# Antibody Fv variants against a bacterial 2Fe-2S ferredoxin-type protein

The surface covered by this antibody was mostly helical, mixing acidic and hydrophobic side chains beside a loop rich in glycine and cysteine. It belonged to a bacterial 2Fe-2S ferredoxin-type domain-containing protein. Every structure described here, and every gain, loss or tie, was computed rather than measured.

Target: MIKVTYRSADGAEQAVAVEPGMSVMEVAMLQNVDGIVAECGGGCSCATCHVFVDDQWYDSFDAPADEESSMLEFLDGVQPTSRLSCQLLLRPDHDGLSLRTPHTQG

Starting design: VH: EVQLVQSGAEVKKPGSSVKVSCKASGGSFSKSLISWVRQAPGQGLEWMGAIIPKYGTGNYAQKFQGRVTITADESTSTAYMELSSLRSEDTAVYYCARQEVTKTSLHYWGQGTLVTVSS VL: NFMLTQPHSVSESPGKTVTISCTRSSGNIIFYLVQWYQQRPGSAPTTVIYENDKLPSGVPDRFSGSIDSSSNSASLTISGLKTEDEADYYCQSSDRLGIYLVFGGGTKLTVL

Backbone model:
């Protein structure tokens, strides 16, 4: 079990405990995390799985592939720590992972 | 209103290539995803690949990798699909279809282009 | 990669209800979006359901879509069946990024 904390733009926190192997997006959907679930029905072509990975965790994930980077360029509010959560696979060393959801997806 | 108008029917010999055009009007061409889908006579829909015109690189179904090239010209709002090394089983109606990058459905379809490959 | 499997044909009488299934071969279907298209002979496909259960403007509300995680499948349901509903129906889904698309094999709906 690892702990993942989702922080909304409004400051609310939602911490979940999960087994590694799912993506950040999959966990958020199963746990009804605010800011992802209602707008990201999967597929990420709708660009609604945008998250900001906290600085200490950003390099713990593989660098985004060209396809992800291209999709990120269509989003409003992209930051240097922006990722598509469907591409962030959770590993055992992600225990304590913290990330934020944007004010608006898209 | 978004419309997709494709080039006319073609008859080709085996071993040659074909290039079908798809001219878009309405909406933002550069920020859309243009897919190519074919349908052989009496068969189902088969996705071939897609392009986001702004980024200029296509993504292709594995079956067509190496034979298909999808391109876009933003100045004319036109996407192209070129299929090389044609075989008789490539006889099909070829459709272009469009989705916005932030949407997941192919809402807008061209009228289709019949390509017949015969000796 | 994955496949979408549909029945080859279904038939039902006018006024009745028909359900067309679409089973995803890998990946949990609840994490992906499913679209449904209607195609009449000689015409391009038109969308009847998008994003699992949403209706485009102009599509009658007797068309509905659903997802079932236990069977890893999507369903298109047409109630109050009319003869004009006779067509081929395709489901479609995508990979994680939504840029690699897959169609189901299609289902011929016959209204008897």

Numbering runs sequentially along each chain, without an antibody scheme. At the start, VH K31, I52, Y55 and V101 surrounded target F74. VL F31 lay against target E26, M29 and L30, while CDR-L3 reached target E26, E67, M71 and Q87.

## Candidate 1: VL F to L at position 31

Predicted affinity fell with this change, and the starting design was kept. In CDR-L1, F31 had covered target E26, M29 and L30. The smaller leucine may have covered them less well, but the complex could not be modelled reliably.

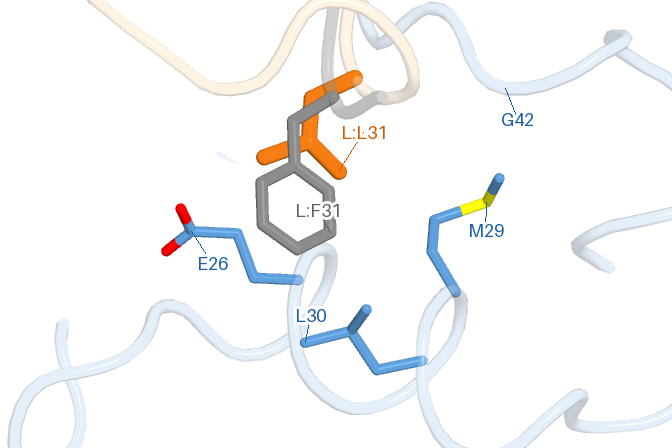
VL F to L at position 31 near target E26, M29 and L30, with the old side chain gray, the new one orange and target residues blue. Only one of the repeated predictions is pictured each time, with dashes for its possible hydrogen bonds; the description keeps to bonds found in a majority of the models.

## Candidate 2: VL R to S at position 96

The serine variant scored above the start and was carried forward. This CDR-L3 position exchanged a salt bridge with target E26 for packing against target C86, and VL S94 gained a hydrogen bond to target S45. The salt bridge appeared dispensable, as charge pairs competing with water often are.

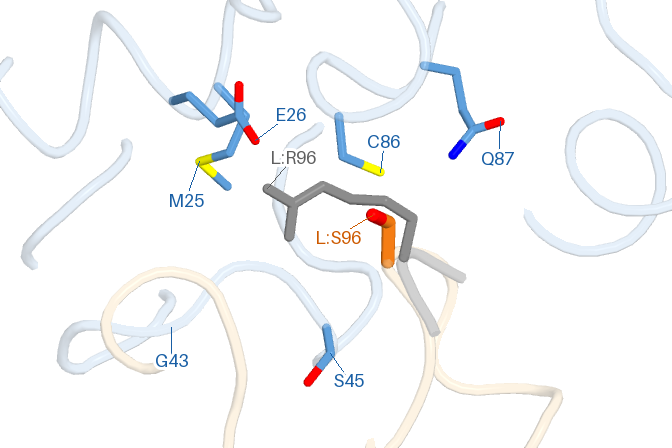
VL R to S at position 96, with target E26, S45 and C86.

## Candidate 3: VH S to T at position 30; VL Y to R at position 32

The calculation strongly disfavored this pair, which was dropped. VH S30 had grazed target F74, and VL Y32 had skimmed target G43, C44 and S45. No dependable binding mode emerged. A long, charged arginine may have suited that loop poorly, but neither change was tested alone.

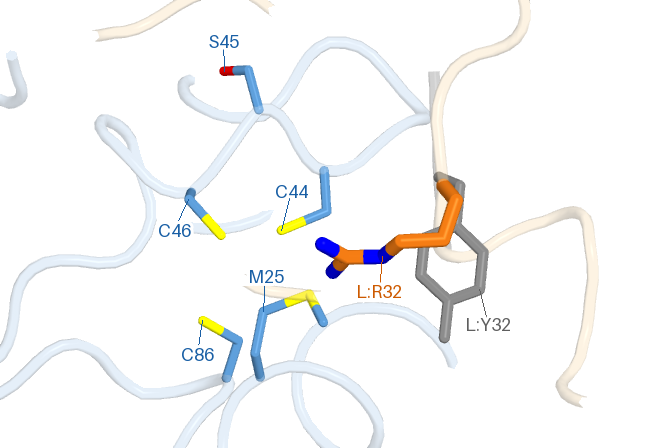
VL Y to R at position 32, near target C44, S45 and C46.

## Candidate 4: VH V to L at position 101; VL D to N at position 95

This candidate underperformed the best design so far in silico and was set aside. In CDR-H3, leucine kept valine's contact with target F74 but lost target M71, while VL N95 gave up a faint contact with target S45. The VL S94 hydrogen bond and the packing of VL I99 against target M71 also disappeared, suggesting that conservative changes could unsettle neighboring contacts.

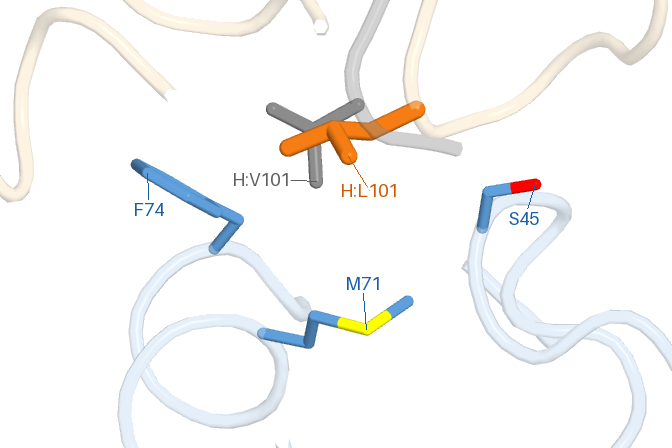
VH V to L at position 101, beside target M71 and F74.

## Candidate 5: VH Y to L at position 55 and T to L at position 102

Predicted affinity rose, and both leucines were retained. VH T102 had only brushed target C46, A47, T48 and L75, whereas L102 settled against M71 and L75, plausibly a better hydrophobic match. In CDR-H2, Y55 had packed only against target S70 in the preceding model, and L55 reached F74 too. The pair gained despite losing the VL S94 hydrogen bond.

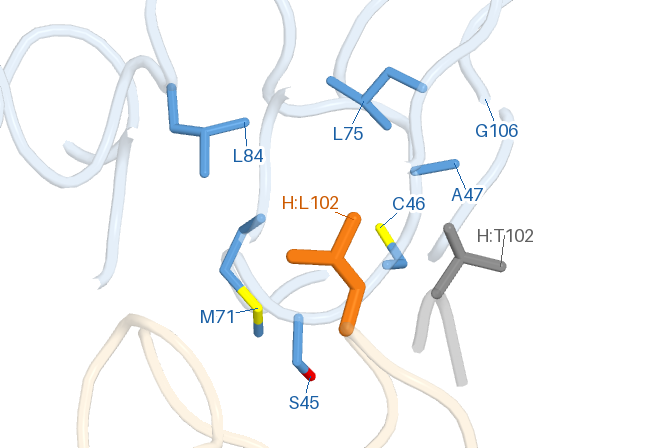
VH T to L at position 102, among target A47, M71 and L75.

## Candidate 6: VH L to Y at position 55, G to P at position 58 and Q to G at position 99; VL L to P at position 33

Together these changes scored below the best design so far, and none was kept. VH Y55 added packing and a hydrogen bond to target E73. VL P33 rested on target G43, where leucine had grazed G42 and S45, and VL S96 bonded to target Q87. VH positions 58 and 99 had no lasting target contact before or after. The contacts did not explain the decline, though proline and glycine can alter loop shape.

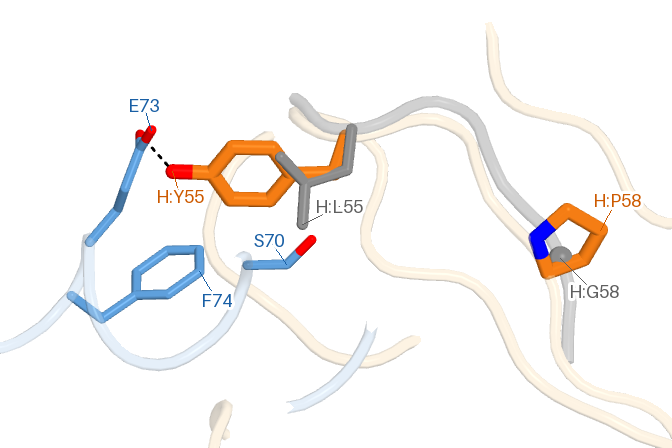
VH L to Y at position 55 and G to P at position 58, with target S70, E73 and F74.

## Candidate 7: VH L to H at position 55 and L to F at position 102; VL K to M at position 54 and I to F at position 99

Favored by the calculation, this combination became the best design so far. VH F102 kept target M71 and L75 and added C46, A47 and L84, as though the ring filled a hydrophobic recess more completely. VH H55 added target E73 and a hydrogen bond to the S70 backbone. VL F99 lay against target E67 as isoleucine had, and VL M54 lost a marginal contact with target C40.

Elsewhere, VH T57 engaged target E67 and S70, and VL L97 picked up target M71 as VH V101 released it. No single change could be given the credit.

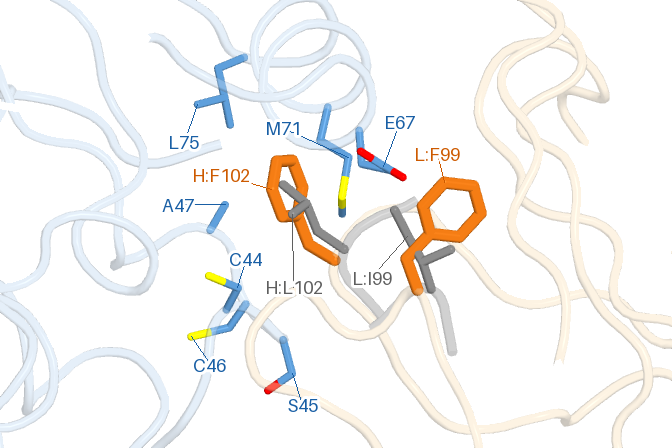
VH L to F at position 102 and VL I to F at position 99, with target C46, A47, E67, M71 and L75.

## Candidate 8: VH F to I at position 102

Predicted affinity fell sharply, so phenylalanine stayed. Isoleucine lost the ring's broad packing and merely grazed target S45 and A47. VH K54 and H55 also came away from target F74, and new contacts elsewhere did not compensate. This isolated change suggested that hydrophobicity alone was insufficient, since a shorter, beta-branched side chain lacked the ring's reach.

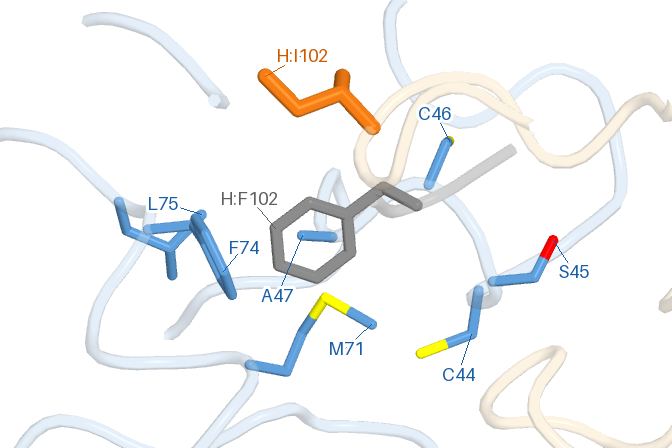
VH F to I at position 102, facing target S45, A47, M71 and L75.

## Candidate 9: VH H to Y at position 55 and G to V at position 58

The pair outperformed the best design so far in silico and was adopted. VH Y55 covered target S70, E73 and F74 without histidine's hydrogen bond, and V58, like glycine, hardly reached target E67. Between them, VH T57 gained packing against target D66 and S70, so the benefit may have come from a better seated CDR-H2.

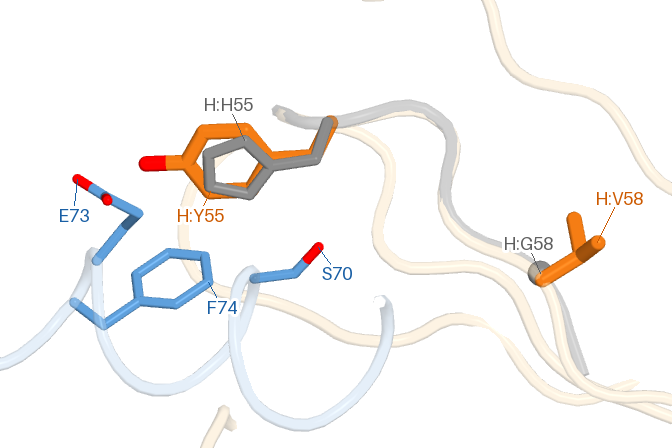
VH H to Y at position 55 and G to V at position 58, with target S70, E73 and F74.

## Candidate 10: VH Y to H at position 55 and Q to R at position 99; VL I to L at position 30 and F to I at position 99

This set was disfavored by the calculation and discarded. VH H55 hydrogen-bonded to target E73 but left F74, and VH R99 newly brushed target S45. VL L30 remained peripheral, and VL I99 kept target E67. Although VH K31, N59 and V101 gained contacts, VH T57 lost packing against target S70 and VL F31 against target M22. The losses may have outweighed the gains.

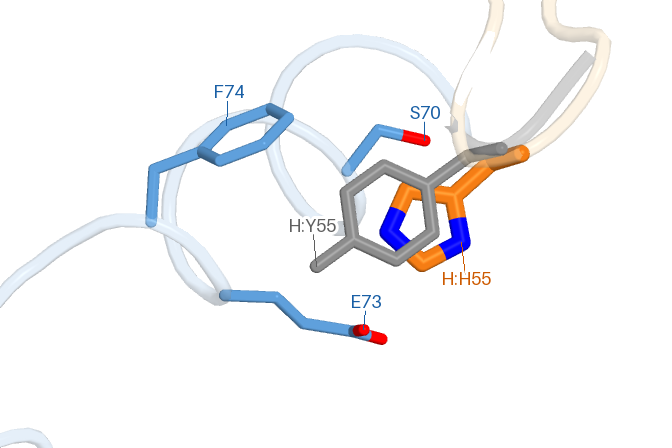
VH Y to H at position 55, alongside target S70, E73 and F74.

## Candidate 11: VL S to R at position 96

Restoring arginine left predicted affinity about level, and serine was retained. VL R96 regained the salt bridge to target E26 and kept target C86, while VL F31 lost target M22. Serine's earlier advantage therefore seemed to depend on the surrounding sequence.

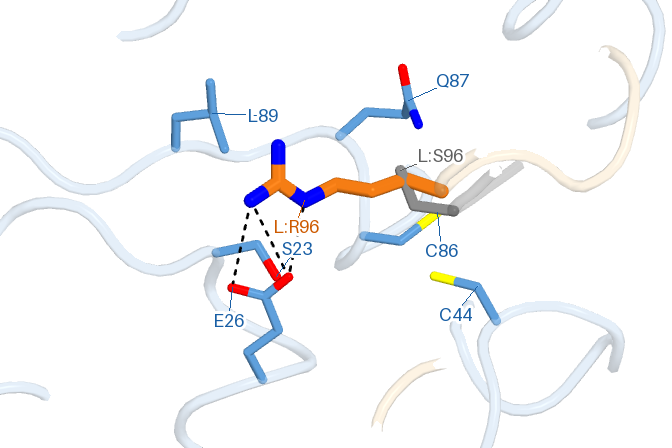
VL S to R at position 96, near target E26 and C86.

## Candidate 12: VH T to S at position 104

The change was essentially neutral in silico and was not adopted. Both residues only skimmed target S45 from CDR-H3, so threonine's methyl group probably contributed little.

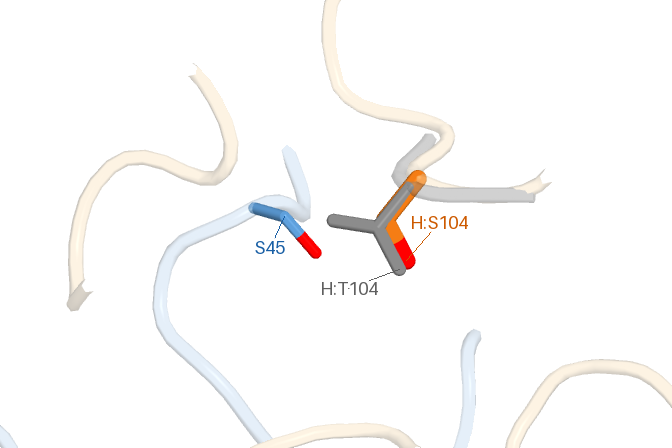
VH T to S at position 104, beside target S45.

## Candidate 13: VH T to R at position 57; VL F to Y at position 31

These changes scored far below the best design so far and were dropped. VH R57 formed a salt bridge with target D66 but gave up threonine's contacts with E67 and S70. VL Y31 made a backbone-to-backbone hydrogen bond with target C44 but lost M22 and L30. The new polar contacts apparently failed to replace close packing, though either change could have dominated.

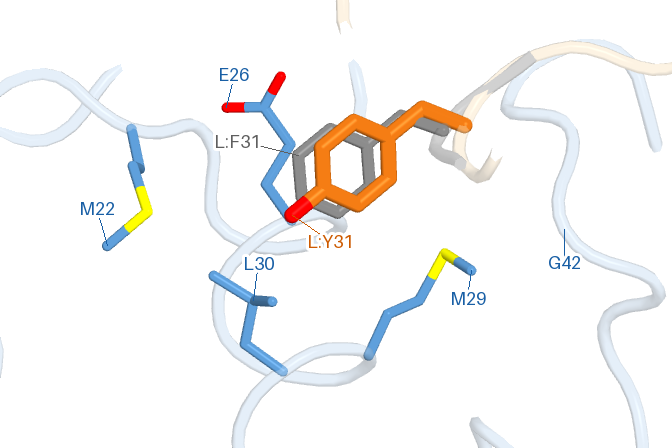
VL F to Y at position 31, with target M22, E26, M29 and L30.

## Candidate 14: VH K to I at position 31; VL G to T at position 98

A large fall in predicted affinity ruled out this pair. VH I31 packed against target F74, which lysine had only grazed. Where glycine had made no stable contact, VL T98 met target C44, S45 and M71 and formed a backbone hydrogen bond with G43. However, VL L97 lost target E67 and M71, and VL F31 lost target M22. Replacing glycine may have reshaped CDR-L3.

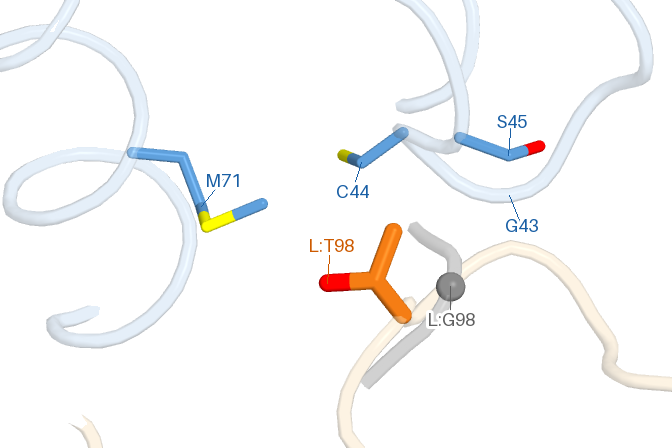
VL G to T at position 98, near target G43, C44, S45 and M71.

## Candidate 15: VL L to I at position 33

Isoleucine scored about even with the best design so far, and leucine remained. Faint contacts with target G41 and G42 gave way to packing against C40, suggesting that this edge tolerated either isomer.

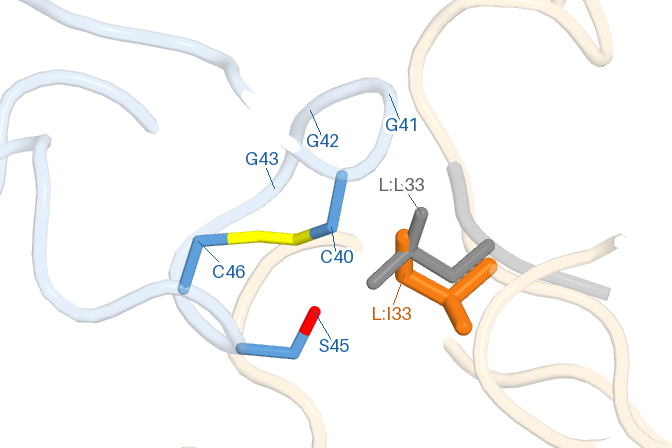
VL L to I at position 33, beside target C40, G41 and G42.

## The resulting design and the target's preferences

Candidate 9 was the best overall, scoring far above the start with a confidently modelled interface. Its VH carried G to V at position 58 and T to F at position 102. Its VL carried K to M at position 54, R to S at position 96 and I to F at position 99.

Final design: VH: EVQLVQSGAEVKKPGSSVKVSCKASGGSFSKSLISWVRQAPGQGLEWMGAIIPKYGTVNYAQKFQGRVTITADESTSTAYMELSSLRSEDTAVYYCARQEVFKTSLHYWGQGTLVTVSS VL: NFMLTQPHSVSESPGKTVTISCTRSSGNIIFYLVQWYQQRPGSAPTTVIYENDMLPSGVPDRFSGSIDSSSNSASLTISGLKTEDEADYYCQSSDSLGFYLVFGGGTKLTVL

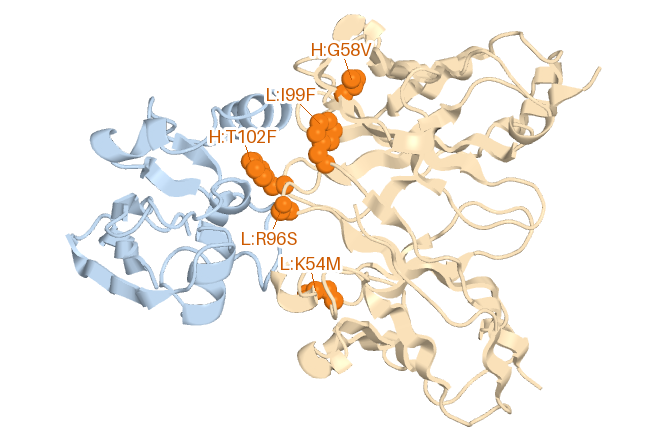
The whole final complex, with the target pale blue, the binder pale orange and side chains differing from the start as orange spheres.

The predictions most clearly favored phenylalanine at VH position 102, against target S45, A47, M71, L75 and L84, and at VL position 31, over target M22, E26, M29 and L30. A smaller aliphatic replacement lowered predicted affinity at each.

The favored interface also enclosed target F74 with VH I52, K54, Y55 and V101, and placed the small, polar VH T57 where it could hydrogen-bond to target S70. Hydrophobic VL L97 and F99 lay along target E67, with L97 also reaching M71 and Q87. In this setting, VL position 96 accepted serine or arginine against target C86.

On the weaker evidence of combined changes, the predictions favored keeping VL G98 and Y32 and avoiding arginine at VH position 57. They generally disfavored gaining a salt bridge or hydrogen bond at the expense of existing packing.